The binder covers a mostly loop-built surface on the CRIM domain of human MAPKAP1 (target of rapamycin complex 2 subunit MAPKAP1), where a hydrophobic patch lies beside a run of acidic residues. All structures and binding outcomes here are computed predictions, and none comes from an assay.

Target sequence: QSILSVRLEQCPLQLNNPFNEYSKFDGKGHVGTTATKKIDVYLPLHSSQDRLLPMTVVTMASARVQDLIGLICWQYTSEGREPKLNDNVSAYCLHIAEDDGEVDTDFPPLDSNEPIHKFGFSTLALVEK

Starting sequence of the 72-residue minibinder: SRRRIRRMIRESRRLLRRLERIGAASVAPKVEFYSNYFRAFLDIFGRLSPRFQIRILRKLIRKLRRALRMAQ

Here is the predicted structure of the unmutated complex.
Amino acid sequence: QSILSVRLEQCPLQLNNPFNEYSKFDGKGHVGTTATKKIDVYLPLHSSQDRLLPMTVVTMASARVQDLIGLICWQYTSEGREPKLNDNVSAYCLHIAEDDGEVDTDFPPLDSNEPIHKFGFSTLALVEK
Amino acid sequence: SRRRIRRMIRESRRLLRRLERIGAASVAPKVEFYSNYFRAFLDIFGRLSPRFQIRILRKLIRKLRRALRMAQ
């Protein structure tokens, strides 16, 4: 194993995050000064039977759905979560999820070009197309 | 089929108002969720096929009726 590989495993992957450009939509440092929105994101990405707890993100309210997808991918990767995501943000969409993580497959995915503040949902699911 | 969809929209609104009237803290999260869901549907339904509209509304009505039963 390379020394770089070891360093990445011991620290959050901030330096090698392919989604770094989306960190600008992270609202955690802006609560109370700019409009932000807290969303629980379910991640049914792995074929494993583990039911993951939702990952909570705080997004700038002005972000579009596409930007939120990138932020989710950025935070997932920064937290060192497995399995690794597809580097291509466009591989994913967001679906409505109920509070227990049940994905609503009848309702179409949120339009990637719409602003997040248009929607009132607090729970979403990240789904690979 | 436009007439059927209008009836289902009215039924969804009626059921949601009934759930709101319960006013208990235990149902408030469901009221918020289904209000947002219904609103989101109303914004886009004209761009969906009638068949897809009916499918979503049937599911919504079923879920609202279940929520009302559980609250009683």
């Amino acid at each position: 194993q390379s020394i770089l590989s070891v360093r990445l495993e011991q620290c959050p992957l901030q330096l090698n995050n392919p989604f770094n450009e989306y960190s600008k939509f992270d609202g955690k440092g802006h609560v109370g000064t700019t409009a932000t929105k807290k969303i629980d994101v379910y991640l049914p990405l792995h074929s494993s039977q583990d039911r993951l707890l939702p990952m909570t993100v705080v997004t700038m309210a002005s972000a579009r759905v596409q930007d939120l997808i990138g932020l989710i991918c950025w935070q997932y990767t920064s937290e060192g979560r497995e399995p690794k995501l597809n580097d291509n943000v466009s591989a994913y969409c967001l679906h409505i999820a109920e509070d227990d993580g049940e994905v609503d497959t009848d309702f179409p995915p949120l339009d990637s070009n719409e602003p997040i503040h248009k929607f009132g949902f607090s729970t979403l699911a990240l789904v690979e197309k | 089929s436009r007439r059927r969809i209008r009836r289902m929209i009215r039924e969804s609104r009626r059921l949601l108002r009934r759930l709101e009237r319960i006013g208990a803290a235990s149902v408030a999260p469901k009221v918020e969720f289904y209000s947002n869901y219904f609103r989101a549907f109303l914004d886009i339904f004209g761009r969906l096929s009638p068949r897809f509209q009916i499918r979503i509304l049937r599911k919504l009505i079923r879920k609202l009726r279940r929520a009302l039963r559980m609250a009683q």

The binder's second helix lies across the target's I96, F107 and F121, while its third faces the acidic E98, E102, D104 and D106. Throughout, residues numbered 96 or higher are the target's, and the rest are the binder's. Each candidate is made from, and compared with, the best design so far, called the incumbent.

## D43Q+I44V

What does D43Q+I44V do, when D43 grazes K118 and I44 rests against F107 and P108? The candidate scores below the starting design and is dropped. V44 reaches F107 but not P108, Q43 still grazes K118, and Y34 loses its hydrogen bond to E98. Shorter valine may cover the patch less well, though neither mutation is tested alone.

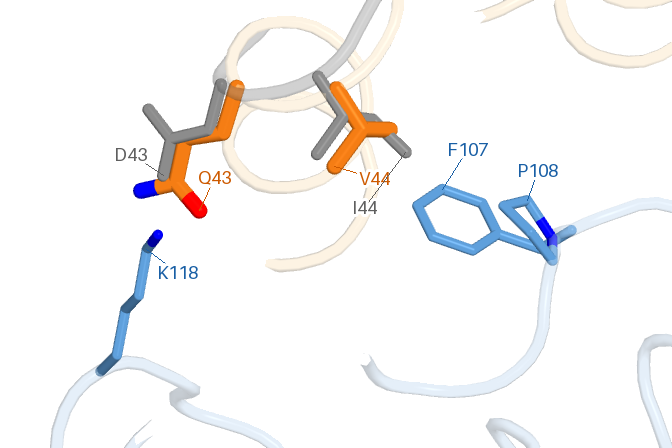
D43Q+I44V beside F107, P108 and K118, with old side chains gray, new ones orange and target residues blue. Only one of the repeated predictions is pictured each time, with dashes for its possible hydrogen bonds; some don't hold up in repeat predictions, and the text doesn't count them.

## E32D+F45K

Neither E32 nor F45 keeps contact with the target, so how does E32D+F45K fare? Predicted binding is improved, and this becomes the incumbent. The new residues make no lasting contact either, so contacts do not explain the gain. Added positive charge may suit the acidic surface.

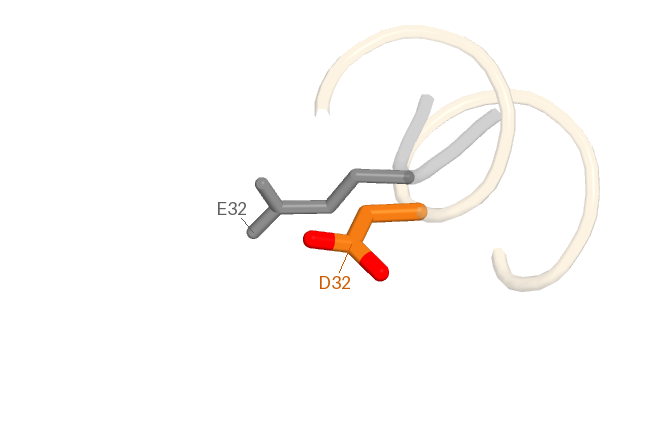
E32D, with no target residue near enough to draw.

## D43E

In the incumbent, D43 forms a salt bridge with K118; what if D43E lengthens it? The mutation is predicted to be harmless, but is not kept. E43 retains the bridge and leans on K118, while R39 hydrogen-bonds to that residue's backbone. Either acid seems to serve.

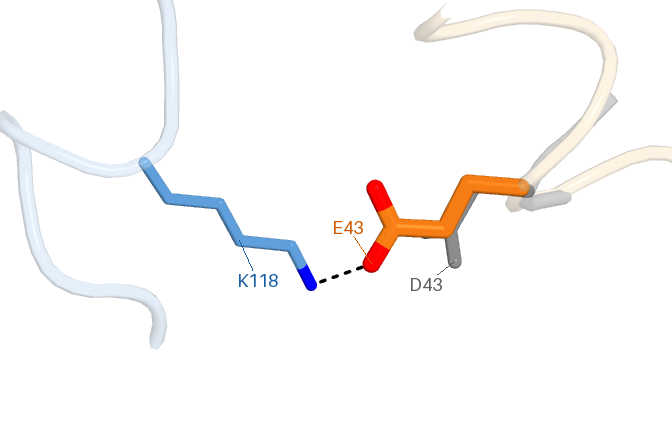
D43E beside the target's K118.

## Y34K+I56N

What follows from Y34K+I56N, where Y34 brushes E98 and I56 sits against D106 and F107? Predicted binding is greatly reduced, and the incumbent stays. The binder cannot be placed reliably. Polar asparagine may be a poor neighbor for the F107 ring, but losing the tyrosine could also contribute.

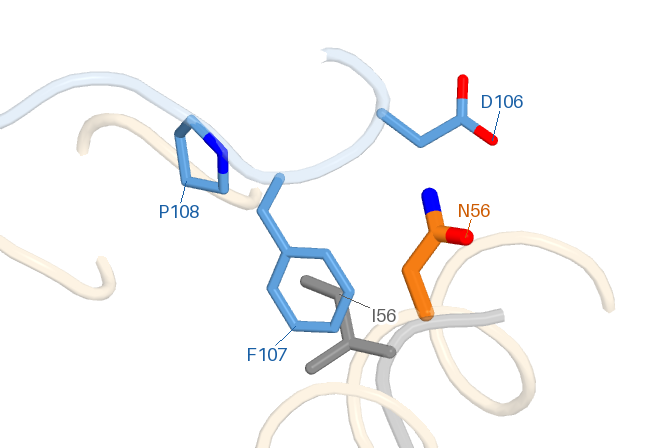
I56N with the target's D106, F107 and P108.

## F52R

F52, on the third helix, has no lasting target contact; does F52R matter? It is predicted to be helpful and is carried forward. R52 lies against D106 and hydrogen-bonds to its backbone. F41 gains contact with F107 and L48 with P108, although Y37 lets go of D104 and A40 of F107. A long, positive side chain probably suits this acidic loop.

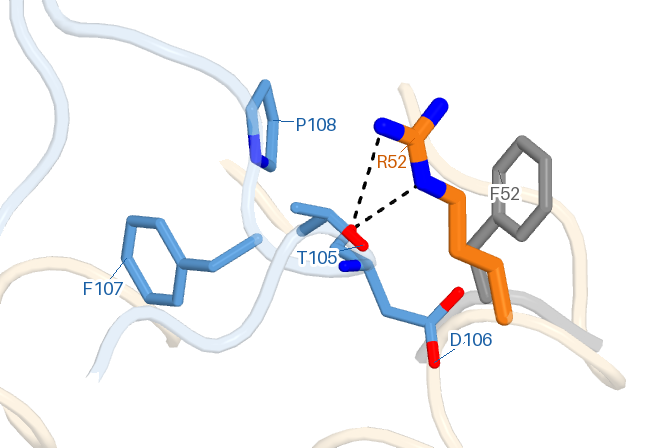
F52R beside the target's T105, D106, F107 and P108.

## N36E+Q53A

N36 touches G120 and F121 and hydrogen-bonds to the G120 backbone, while Q53 has no regular target partner. How does N36E+Q53A compare? It scores far below the incumbent and is discarded. No dependable bound arrangement emerges, so contacts cannot show whether one mutation or the combination is responsible.

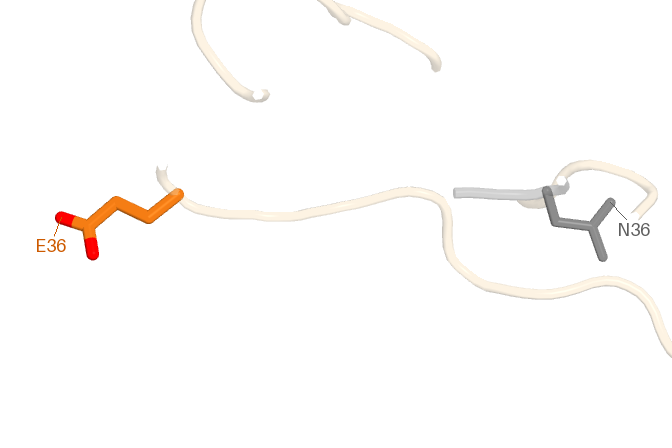
N36E, with the old binder laid onto the new pose and no target residue in range.

## F33Y

What happens when F33Y adds a hydroxyl to the ring nestled among I96, A97, E98 and F121? The mutation is predicted to be very harmful and is left behind. Y33 keeps only I96 and E98, and neighboring Y34 loses its hold on E98. The hydroxyl may fit poorly in this partly hydrophobic site, displacing the ring.

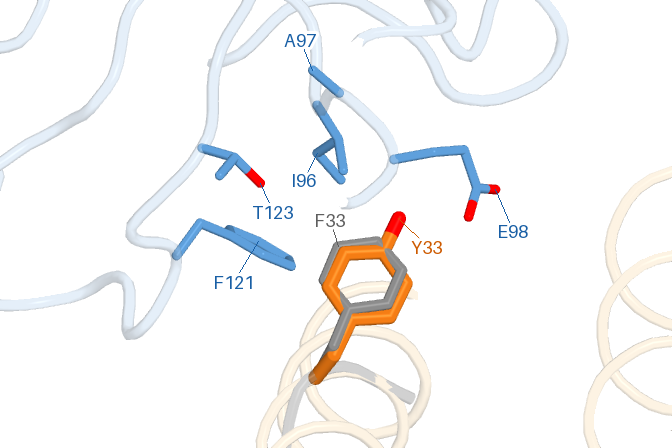
F33Y among the target's I96, A97, E98 and F121.

## A40V

A40 touches F121; what comes of enlarging it with A40V? Predicted binding is sharply reduced, so the incumbent stands. The binder has no reliable placement, leaving the cause unclear, and the result need not mean that the site lacks room.

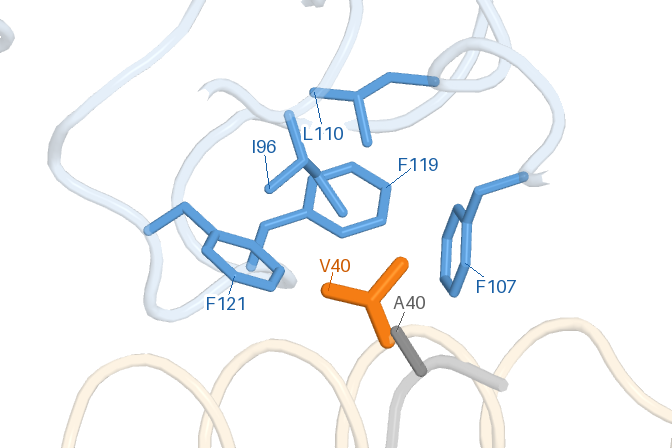
A40V with the target's I96, F107, F119 and F121.

## F33M+K59A

F33 contacts I96, A97, E98 and F121, and K59 forms salt bridges with D104 and D106. Where does F33M+K59A land? It scores far below the incumbent and is set aside. No trustworthy complex is modelled. Alanine cannot pair with the target's acids, a plausible cost, though this candidate does not separate the mutations.

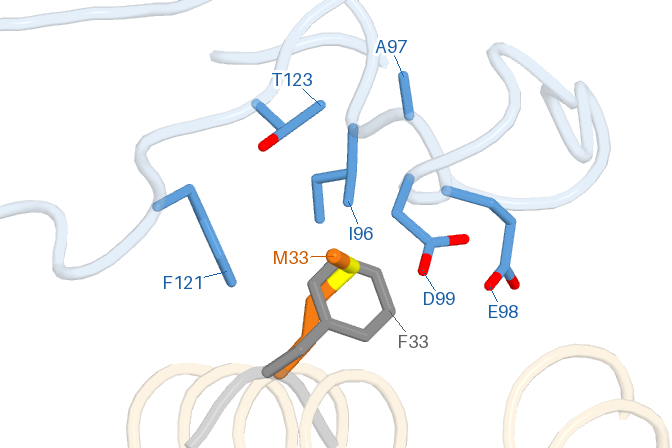
F33M with the target's I96, A97, E98 and F121.

## N36K+K59R

What about N36K+K59R, which replaces the asparagine bonded to the G120 backbone and the lysine paired with D104 and D106? Predicted binding is essentially unchanged, and neither mutation is kept. K36 preserves the backbone bond, while R59 forms salt bridges with E98, E102 and D104. Each replacement appears able to do its predecessor's job.

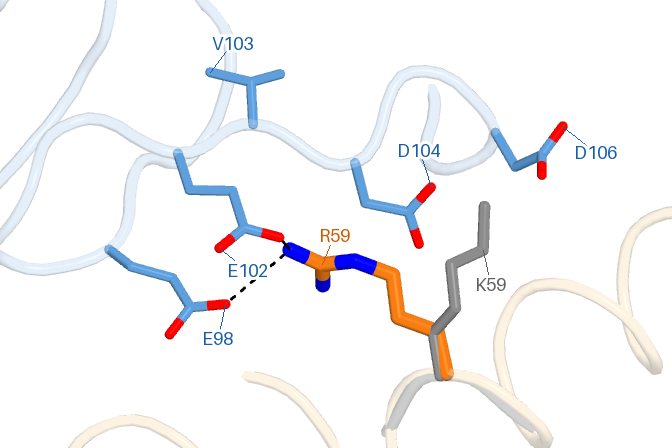
K59R near the target's E98, E102, D104 and D106.

## Y34N+Y37I

Y34 hydrogen-bonds to E98, and Y37 lies on I96 and F107; what is the effect of Y34N+Y37I? The pair is predicted to be harmful and goes no further. N34 loses touch with the target, whereas I37 holds I96 and F107 and adds F121. Asparagine may be too short to reach E98, although F41, R52 and K63 also lose some contact.

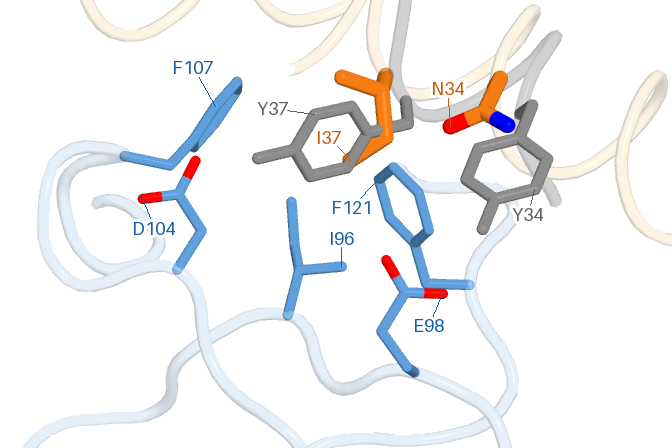
Y34N+Y37I with the target's I96, E98, F107 and F121.

## Y37F

Does anything change when Y37F takes the hydroxyl off the ring lying on I96 and F107? The candidate scores about level with the incumbent, which remains. F37 touches the same target residues, suggesting that hydrophobic contact matters more here than the hydroxyl.

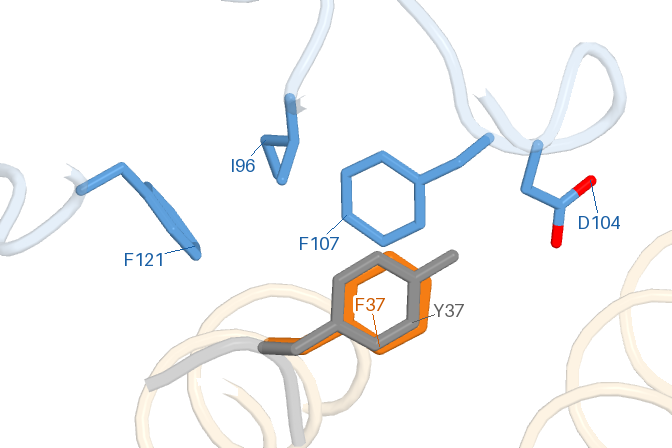
Y37F beside the target's I96, D104, F107 and F121.

## A40L

How does the design respond to A40L, at the alanine next to F121? The mutation is predicted to be harmless, though it is not adopted. L40 reaches F107 and F119 as well as F121, while R52 stops resting against D106. There seems to be room for a larger side chain, but the extra contact brings no net gain.

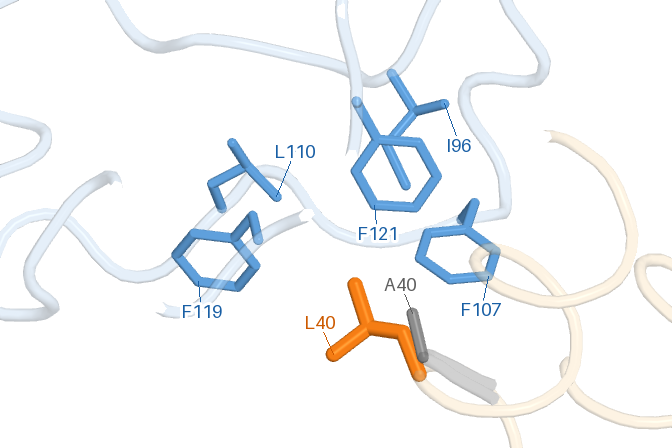
A40L among the target's F107, F119 and F121.

## I54L+M70Q

What does I54L+M70Q do at third-helix positions with no lasting target contact? It leaves predicted binding about unchanged, and the incumbent holds. L54 and Q70 also stay out of the interface, which probably explains the indifference.

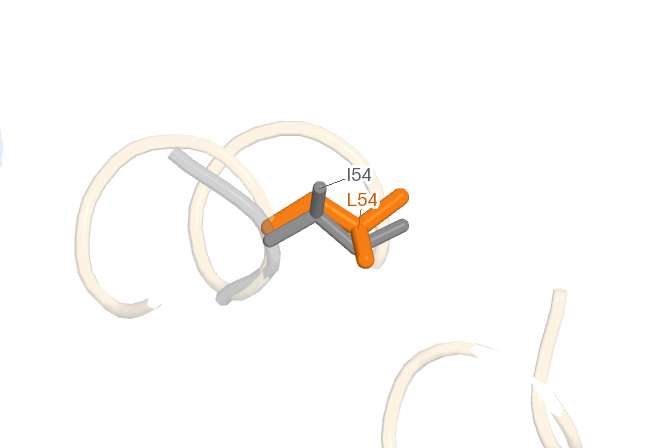
I54L, with no target residue close enough to show.

## N36E+A40V

With N36 bonded to the G120 backbone and A40 touching F121, what does N36E+A40V bring? It scores slightly above the incumbent and takes its place. E36 keeps a backbone hydrogen bond to G120, V40 meets F107, F119 and F121, and R39 bonds to the K118 backbone. Fuller hydrophobic contact may help. Yet A40V alone and N36E+Q53A both scored far below their incumbent, so the effects appear to depend on context in a way the contacts do not explain.

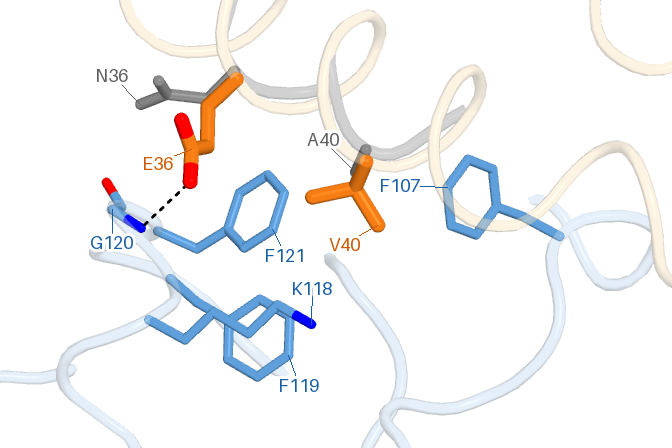
N36E+A40V beside the target's F107, K118, F119, G120 and F121.

## Y34R+Y37R

Y34 hydrogen-bonds to E98, while Y37 covers I96 and F107 and now bonds to D104. What if Y34R+Y37R makes both positive? Predicted binding is greatly reduced, and the tyrosines stay. The binder sits differently, with neither arginine holding the target. Nearby acids apparently cannot make charge a substitute for the tyrosines' contacts.

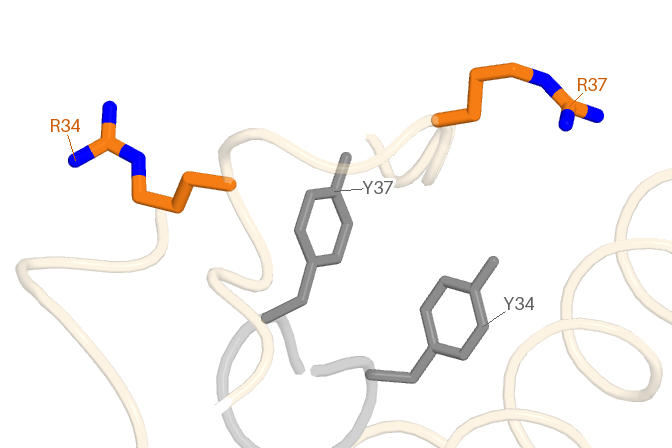
Y34R+Y37R, with the old binder overlaid on the new pose and no target residue in range.

## E36N+Y37W

E36 contacts G120 and F121, and Y37 contacts I96, D104 and F107; how does E36N+Y37W do? The candidate scores below the incumbent and is dropped. W37 touches D104 and F107 but misses I96, N36 keeps only the backbone bond, and F33 loses F121. Tryptophan may be too bulky, but this candidate also restores the N36 and V40 pairing that fared poorly earlier.

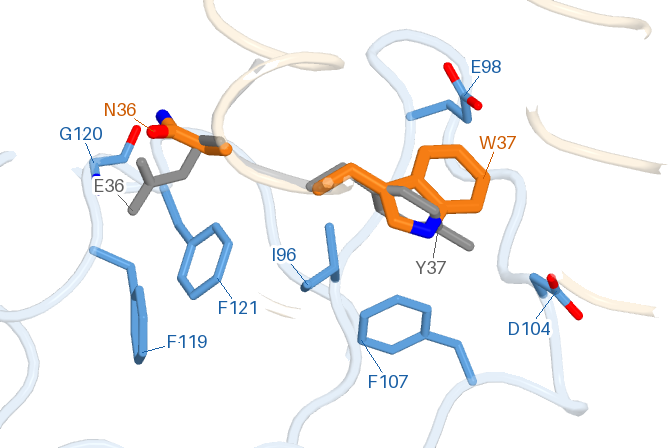
E36N+Y37W with the target's I96, D104, F107, G120 and F121.

## E36N+V40T

What results from E36N+V40T, given that E36 bonds to G120 and V40 sits among F107, F119 and F121? The pair is predicted to be very harmful and is not retained. Both new residues keep their predecessors' contacts, but the hydrogen bonds from Y34 to E98 and from R39 to K118 disappear. Placing threonine's hydroxyl among aromatic rings may be costly, though the return to N36 could share the blame.

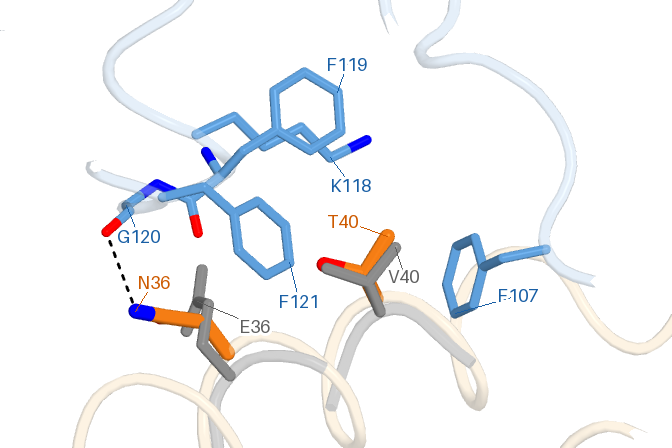
E36N+V40T near the target's F107, F119, G120 and F121.

## S12T+F33M

S12, on the first helix, has no regular target partner, while F33 touches I96, A97, E98 and F121. What does S12T+F33M change? Predicted binding is roughly unchanged, and the incumbent stays. M33 touches only E98, so contacts do not explain the tolerance. The result points toward K59A as the larger problem in F33M+K59A, although the surrounding sequence differs.

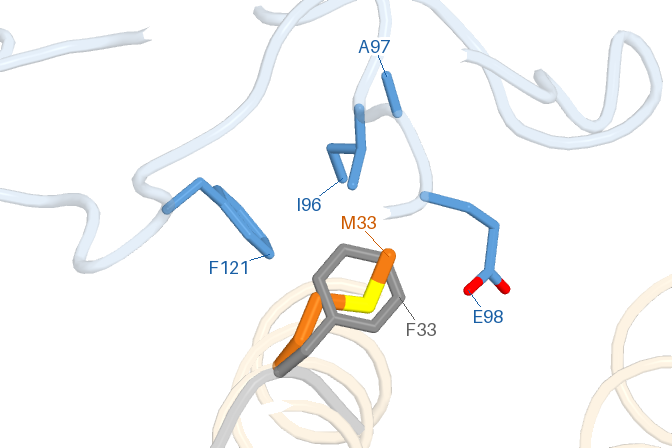
F33M beside the target's I96, A97, E98 and F121.

## The final design

Which design comes out best? It carries E32D+N36E+A40V+F45K+F52R, scores far above the start, and has a confidently predicted interface.

Final sequence: SRRRIRRMIRESRRLLRRLERIGAASVAPKVDFYSEYFRVFLDIKGRLSPRRQIRILRKLIRKLRRALRMAQ

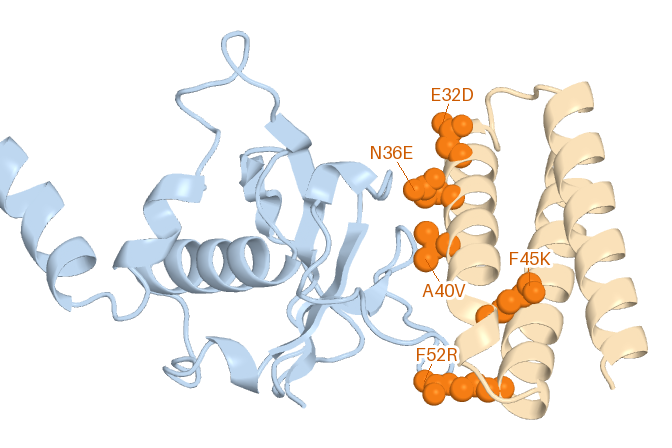
The final complex, with the target pale blue, the binder pale orange and side chains that differ from the start as orange spheres.

What does this target want from a binder? The predictions favor a hydrophobic face on the second helix, with F33, Y37, V40, F41 and I44 covering the target's I96, F107, P108, F119 and F121, supported by L48 and I56. Position 33 takes phenylalanine or, in one setting, methionine, and position 37 takes tyrosine or phenylalanine. Position 40 accepts alanine or leucine alongside N36, while valine is favored only together with E36.

Around that face, the predictions favor polar partners: Y34 for E98, a side chain at 36 that bonds to the G120 backbone, and R39 and an acid at 43 for K118. On the third helix they favor positive side chains at 52, 55, 59 and 63 facing the acidic loop, with F52R the only gain traced to a single mutation.

They disfavor tyrosine at 33. On the less certain evidence of paired mutations, they also disfavor polar or charged replacements at 37, 40 and 56, tryptophan at 37, a shorter side chain at 44, and loss of Y34 or of the positive charge at 59.